Fitting a helical minibinder to a Clp R domain-containing protein

The chemical problem at this site was one of mixed character. The target, a Clp R domain-containing protein from Fretibacterium, offered helices rich in leucine and other nonpolar side chains, interspersed with charged groups and bordered by an acidic loop. A binder had to cover the greasy surface while accommodating the polar groups around it. All the structures and changes in binding described here came from computational prediction, and none was measured in the laboratory.

The target sequence was: MLSLEFLLDLAERVSEALKALEERSLTTLCDLADGGQGEEVSVPHILAGIAVEEGRRRSFMETLFEMMERKGAAFADVASRVGWTLDDLNGLRTDERYCPTKEAAVAFGLALELDREEADRLLASAGYAFLPDEVYDMIVLYCMERQVFGLPDINEALKCFNLKTIAPKPARGKAPEAP

The starting binder, a minibinder of 65 residues, was: SEEEIRRQAEQFVRELEEIFGVELSEEDRRRLREGYILVQRYLAYKELEELLANPEFAFLRRFFQ

In the starting model, the binder's second helix lay along the target and supplied most of the interface, with help from the first helix and the loop between them. Each trial made one or more substitutions in the best design so far, called the template, and was judged against it.

1. The binder was changed by p.Glu34Asp, and the predicted consequence was impaired binding. Glu34, on the second helix, had formed a salt bridge with the target's Lys19. Aspartate kept the negative charge but was shorter by a methylene group, and it made no lasting contact with the target. The broken bridge was not necessarily the cause, since aspartate also tends to suit a helix less well than glutamate does. The starting design remained the template.

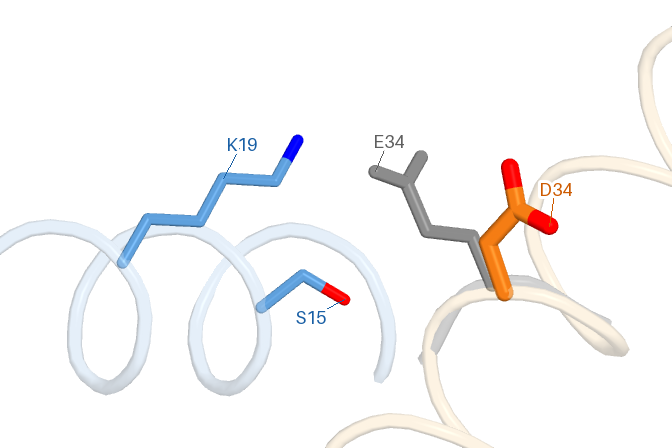
The p.Glu34Asp substitution beside target Ser15 and Lys19, with the old side chain in gray, the new one in orange and the target's residues in blue. Dashes in these pictures mark polar contacts in a single prediction; the text goes by what most predictions agree on, which may be fewer bonds.

2. In the p.Leu24Met/p.Tyr36Met variant, predicted recognition of the target was far poorer than in the template. Leu24, in the binder's loop, had rested against the target's Leu4, while Tyr36, on the second helix, had lain against the target's Phe161 and Asn162. The variant could not be placed on the target with confidence. Trading a branched side chain and a flat ring for flexible methionines may have loosened both patches, but the two effects could not be separated. Neither substitution was kept.

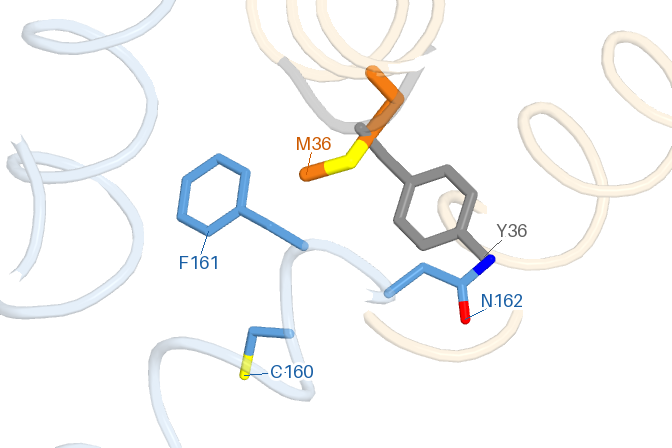
The p.Tyr36Met substitution, shown with target Cys160, Phe161 and Asn162.

3. The computed affinity of the p.Leu24Ile variant, set against the template, came out about even. Isoleucine met the target's Leu4 just as leucine had, and the binder's Phe20 picked up a contact with the target's Leu2. This loop position apparently accepted either branched hydrocarbon, and the added contact brought no clear benefit. The template kept Leu24.

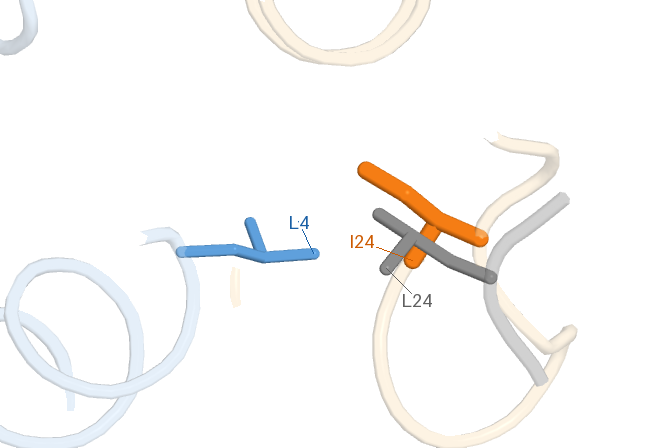
The p.Leu24Ile substitution next to target Leu4.

4. In the p.Glu34Gln variant, the modelled interaction with the target was essentially preserved. Glutamine had the length of glutamate without its charge, so the salt bridge to the target's Lys19 gave way to a glancing contact with Ser15 and Lys19. Taken with trial 1, this suggested that the bridge was dispensable, and that side-chain length or compatibility with the helix mattered more here than charge. Glu34 stayed in the template.

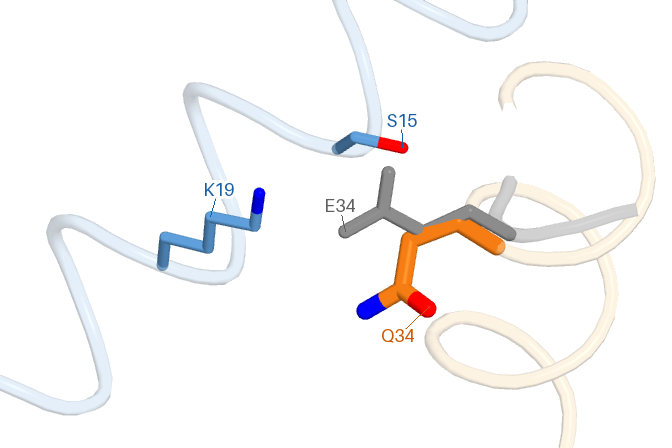
The p.Glu34Gln substitution, with target Ser15 and Lys19.

5. With p.Lys46Thr, what followed for predicted binding was severe impairment. Lys46, farther along the second helix, had paired with Asp133 in the target's acidic loop. The threonine variant yielded no reliable binding arrangement. Short, uncharged and branched close to the backbone, threonine probably could not stand in for a long, positively charged side chain reaching toward that loop. The substitution was discarded.

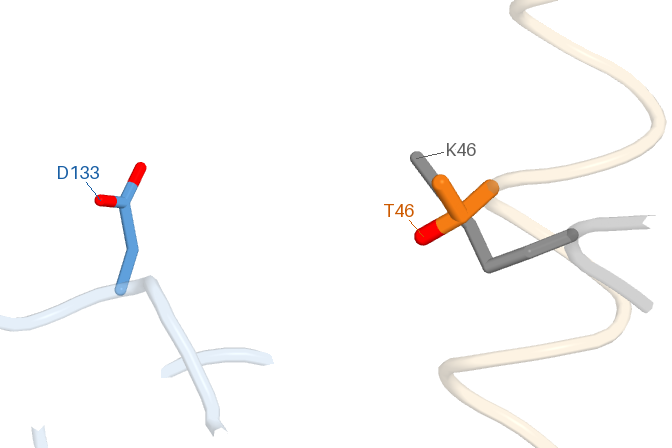
The p.Lys46Thr substitution near target Asp133.

6. For p.Gln8Asn, recognition of the target was predicted to be poorer than in the template. Gln8, on the first helix, had only brushed the target's Asn162, yet with the shorter amide the binder's position became uncertain. So slight a contact did not explain the result, although asparagine's lower preference for helices may have contributed. The template retained Gln8.

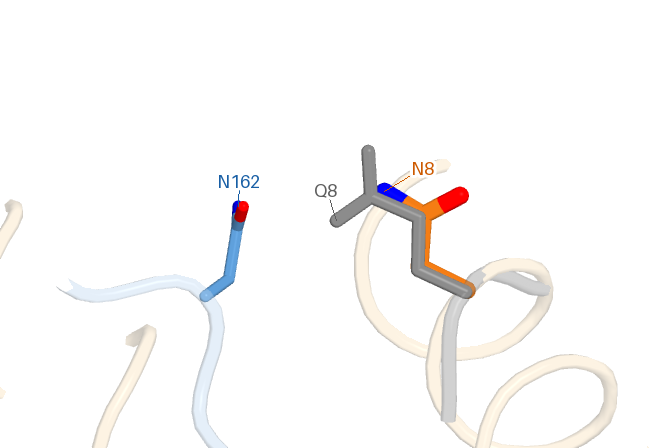
The p.Gln8Asn substitution near target Asn162, with the variant laid onto the earlier design's pose.

7. The predicted affinity of the p.Leu16Phe variant came out far behind that of the template. Leu16, also on the first helix, had lightly touched the target's Leu7 and Cys160. With phenylalanine there, no dependable model of the complex emerged. A light contact need not mean spare room, and the larger, rigid ring may have crowded either the target or the binder's own core. Leucine was kept.

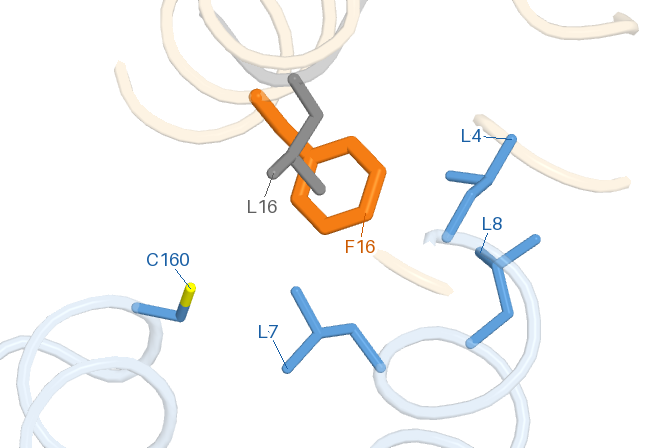
The p.Leu16Phe substitution among target Leu4, Leu7, Leu8 and Cys160.

8. In the p.Lys46Glu variant, the computed interaction with the target was greatly weakened. The lysine that had paired with the target's Asp133 became an acid, and again the binder could not be positioned with any certainty. Repulsion from Asp133 and the neighboring Glu134 was plausible. Since neutral threonine had also fared badly, however, loss of the positive charge was the simpler explanation for both results. The starting design was still the template.

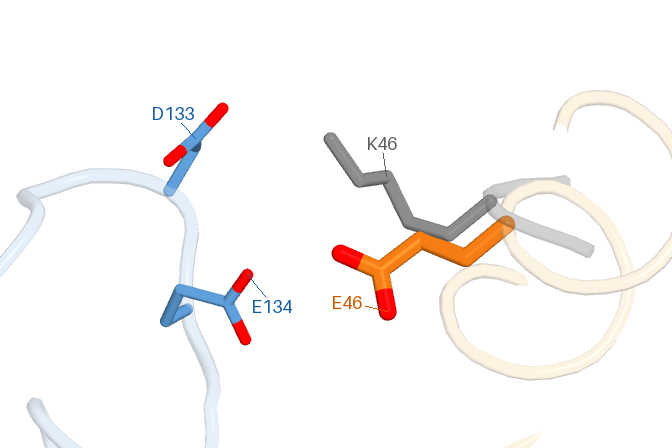
The p.Lys46Glu substitution, shown with target Asp133 and Glu134.

9. The binder was next changed by p.Leu38Ala, and the prediction was enhanced binding. Leu38, in the middle of the second helix, had leaned on the target's Ser15 and Lys19, whereas alanine's methyl group met the target's Leu18. The binder's Tyr42 meanwhile lost its packing against the target's Asp133. A small side chain that favors helices may have let the binder settle more comfortably, exchanging polar neighbors for a nonpolar one. This variant became the template.

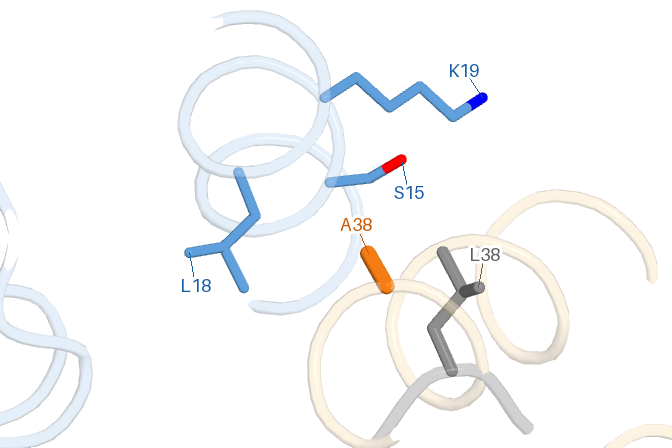
The p.Leu38Ala substitution, with target Ser15, Leu18 and Lys19.

10. In the p.Lys46Arg variant, modelled recognition of the target was about equal to that of the template. In this template, Lys46 formed its salt bridge with the target's Glu134, and arginine did the same. Alongside the threonine and glutamate results, this implied that the position needed a long, positively charged side chain, with little preference between an amine and a guanidinium group. Lys46 was left in place.

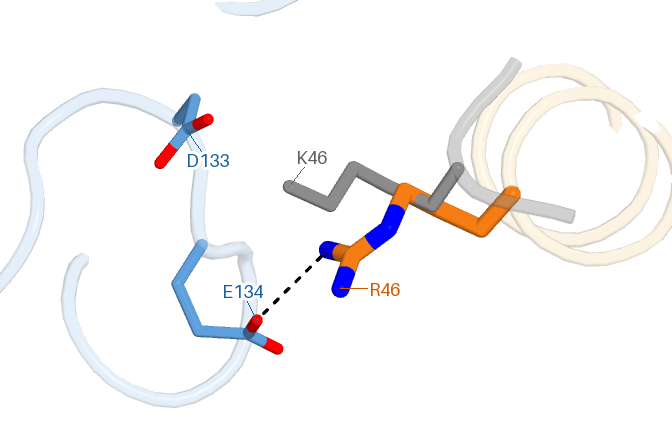
The p.Lys46Arg substitution beside target Asp133 and Glu134.

11. Set against the template, the expected affinity of the p.Arg31His/p.Leu48Asp variant came out far behind. Both positions lay on the second helix. Arg31 had lain against the target's Leu8 and formed a salt bridge with its Glu12; histidine, shorter and mostly uncharged, still touched Glu12 but made no bridge. Leu48 had contacted the target's Leu29, whereas aspartate found no stable partner, and the binder as a whole shifted on the target. Losing an ion pair or putting a charge beside a leucine could each have been costly, so neither substitution could be singled out. Both were dropped.

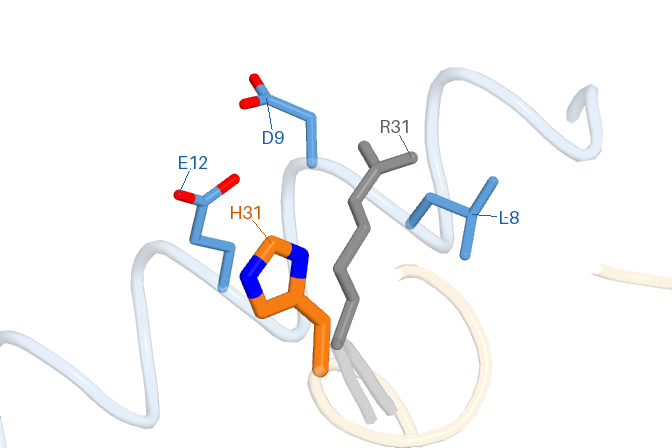
The p.Arg31His substitution, shown with target Leu8, Asp9 and Glu12.

12. In the p.Phe12Leu variant, the predicted interaction with the target was strengthened. Phe12, on the first helix, had sat against the target's Cys160, and leucine maintained that contact. In addition, the binder's Leu16, one helical turn away, now packed against the target's Leu7. The smaller side chain may have allowed the helix to nestle closer while keeping the patch nonpolar. The new template carried Leu12 together with Ala38.

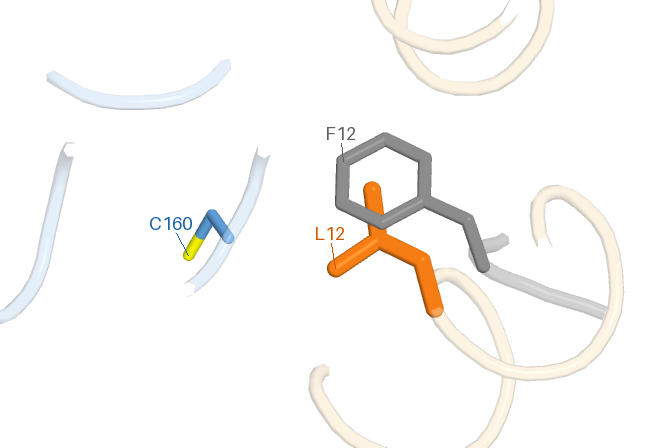
The p.Phe12Leu substitution next to target Cys160.

13. Changing the binder by p.Arg61Lys had no appreciable net effect on computed binding. Arg61, on the third helix, had only grazed the target's Leu32 and Ala33, and lysine made no persistent contact. This peripheral touch appeared to contribute little in this template, although the exchange did not test whether the positive charge mattered. Arg61 was retained.

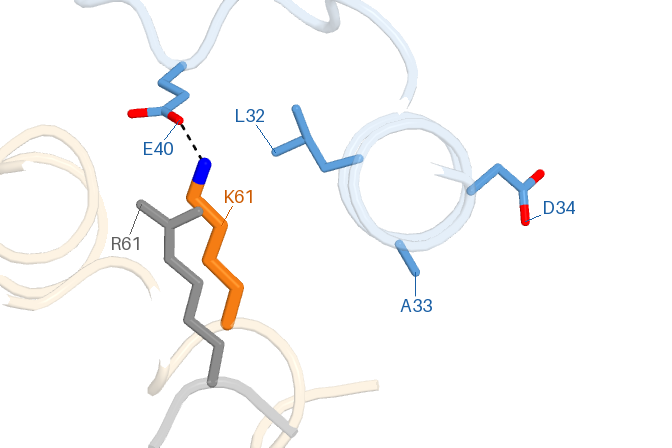
The p.Arg61Lys substitution, with target Leu32, Ala33, Asp34 and Glu40.

14. In the p.Leu12Glu variant, predicted recognition of the target was poorer than in the template. Glutamate still reached the target's Cys160, but the packing between binder Leu16 and target Leu7 disappeared. Phenylalanine, leucine and glutamate had all touched Cys160, so that contact alone could not distinguish them. The likelier reading was that a medium-sized hydrocarbon best supported the neighboring nonpolar patch, where a carboxylate would be costly to shield from water. The template kept Leu12.

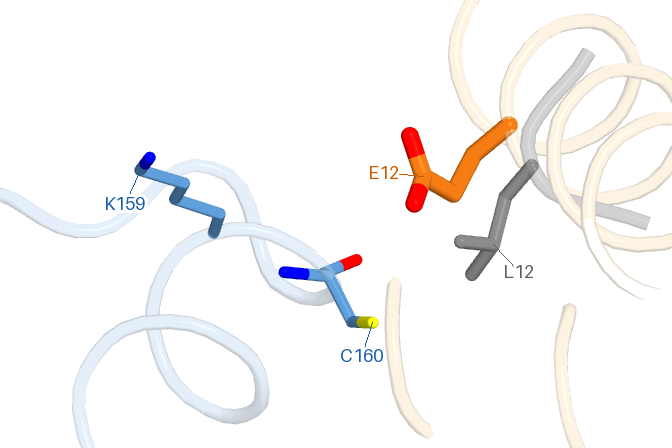
The p.Leu12Glu substitution near target Lys159 and Cys160.

15. The modelled affinity of the p.Phe20Val variant came out far behind the template's. Phe20, at the end of the first helix, had spread across the target's Ser3, Leu4 and Leu7. Valine made only a faint contact with Leu4, and the binder's Leu16 again lost its hold on Leu7. Valine was evidently too small to cover this surface, and the ring may also have steadied the packing beside it. Phe20 stayed.

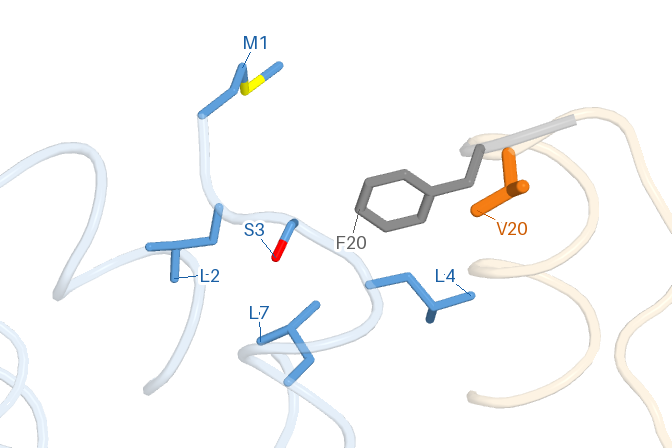
The p.Phe20Val substitution, shown with target Met1, Leu2, Ser3, Leu4 and Leu7.

16. In the p.Arg31Lys/p.Glu49Val variant, the interaction with the target was predicted to be strengthened. Lys31 gave up arginine's contact with the target's Leu8, but it lay against Glu12 and preserved the salt bridge. Glu49, late in the second helix, had lacked a steady partner, whereas valine packed against the target's Thr28 and Leu32. Nearby, binder Leu48 regained contact with target Leu29, and binder Leu52 met target Leu32. An extended nonpolar patch was an attractive explanation, but neither substitution was tested alone, so the gain belonged to the pair. Both were carried forward.

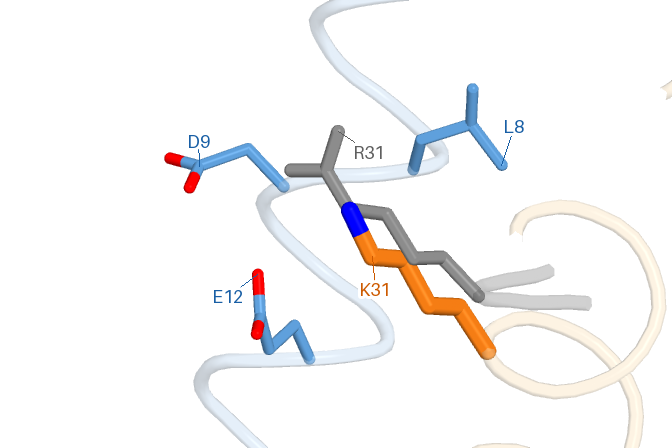
The p.Arg31Lys substitution, with target Leu8, Asp9 and Glu12.

The best design overall was therefore p.Phe12Leu/p.Arg31Lys/p.Leu38Ala/p.Glu49Val. It was predicted to bind far better than the starting design, and its interface was modelled with confidence.

Its sequence was: SEEEIRRQAEQLVRELEEIFGVELSEEDRRKLREGYIAVQRYLAYKELVELLANPEFAFLRRFFQ

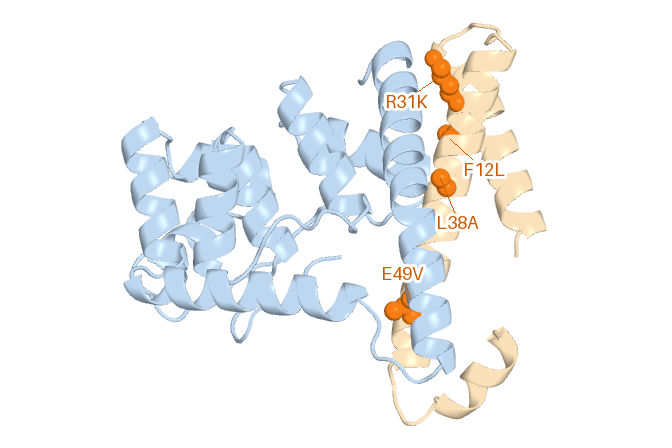
The whole final complex, with the target in pale blue, the binder in pale orange and the side chains that differ from the start as orange spheres.

What the predictions favored against this target was a long, well-fitted nonpolar surface, supported by positive charges facing its acidic residues. Around the target's Leu4, Leu7 and Cys160, that meant leucine at binder positions 12 and 16, a broad ring at 20, and leucine or isoleucine at 24. Along the second helix, it meant a small alanine at 38, facing the target's Leu18, and nonpolar side chains at 48, 49 and 52 against the target's Thr28, Leu29 and Leu32, though those three were not tested individually. The binder's Tyr36, Val39, Gln40, Tyr42 and Leu43 formed the center of the modelled interface, with Gln40 and Tyr42 hydrogen-bonded to the backbone of target Phe161 and Asp133, respectively, but none of them was varied alone.

Among the charges, the clearest preference was for lysine or arginine at binder position 46, facing the target's Asp133 and Glu134. Either residue at 31 also maintained a salt bridge to the target's Glu12, while the charge at 34 appeared optional. The predictions argued against threonine or an acid at 46, an acid at 12, extra bulk at 16, a small side chain at 20, and shortening the helical side chains at 8 and 34 to asparagine and aspartate, respectively.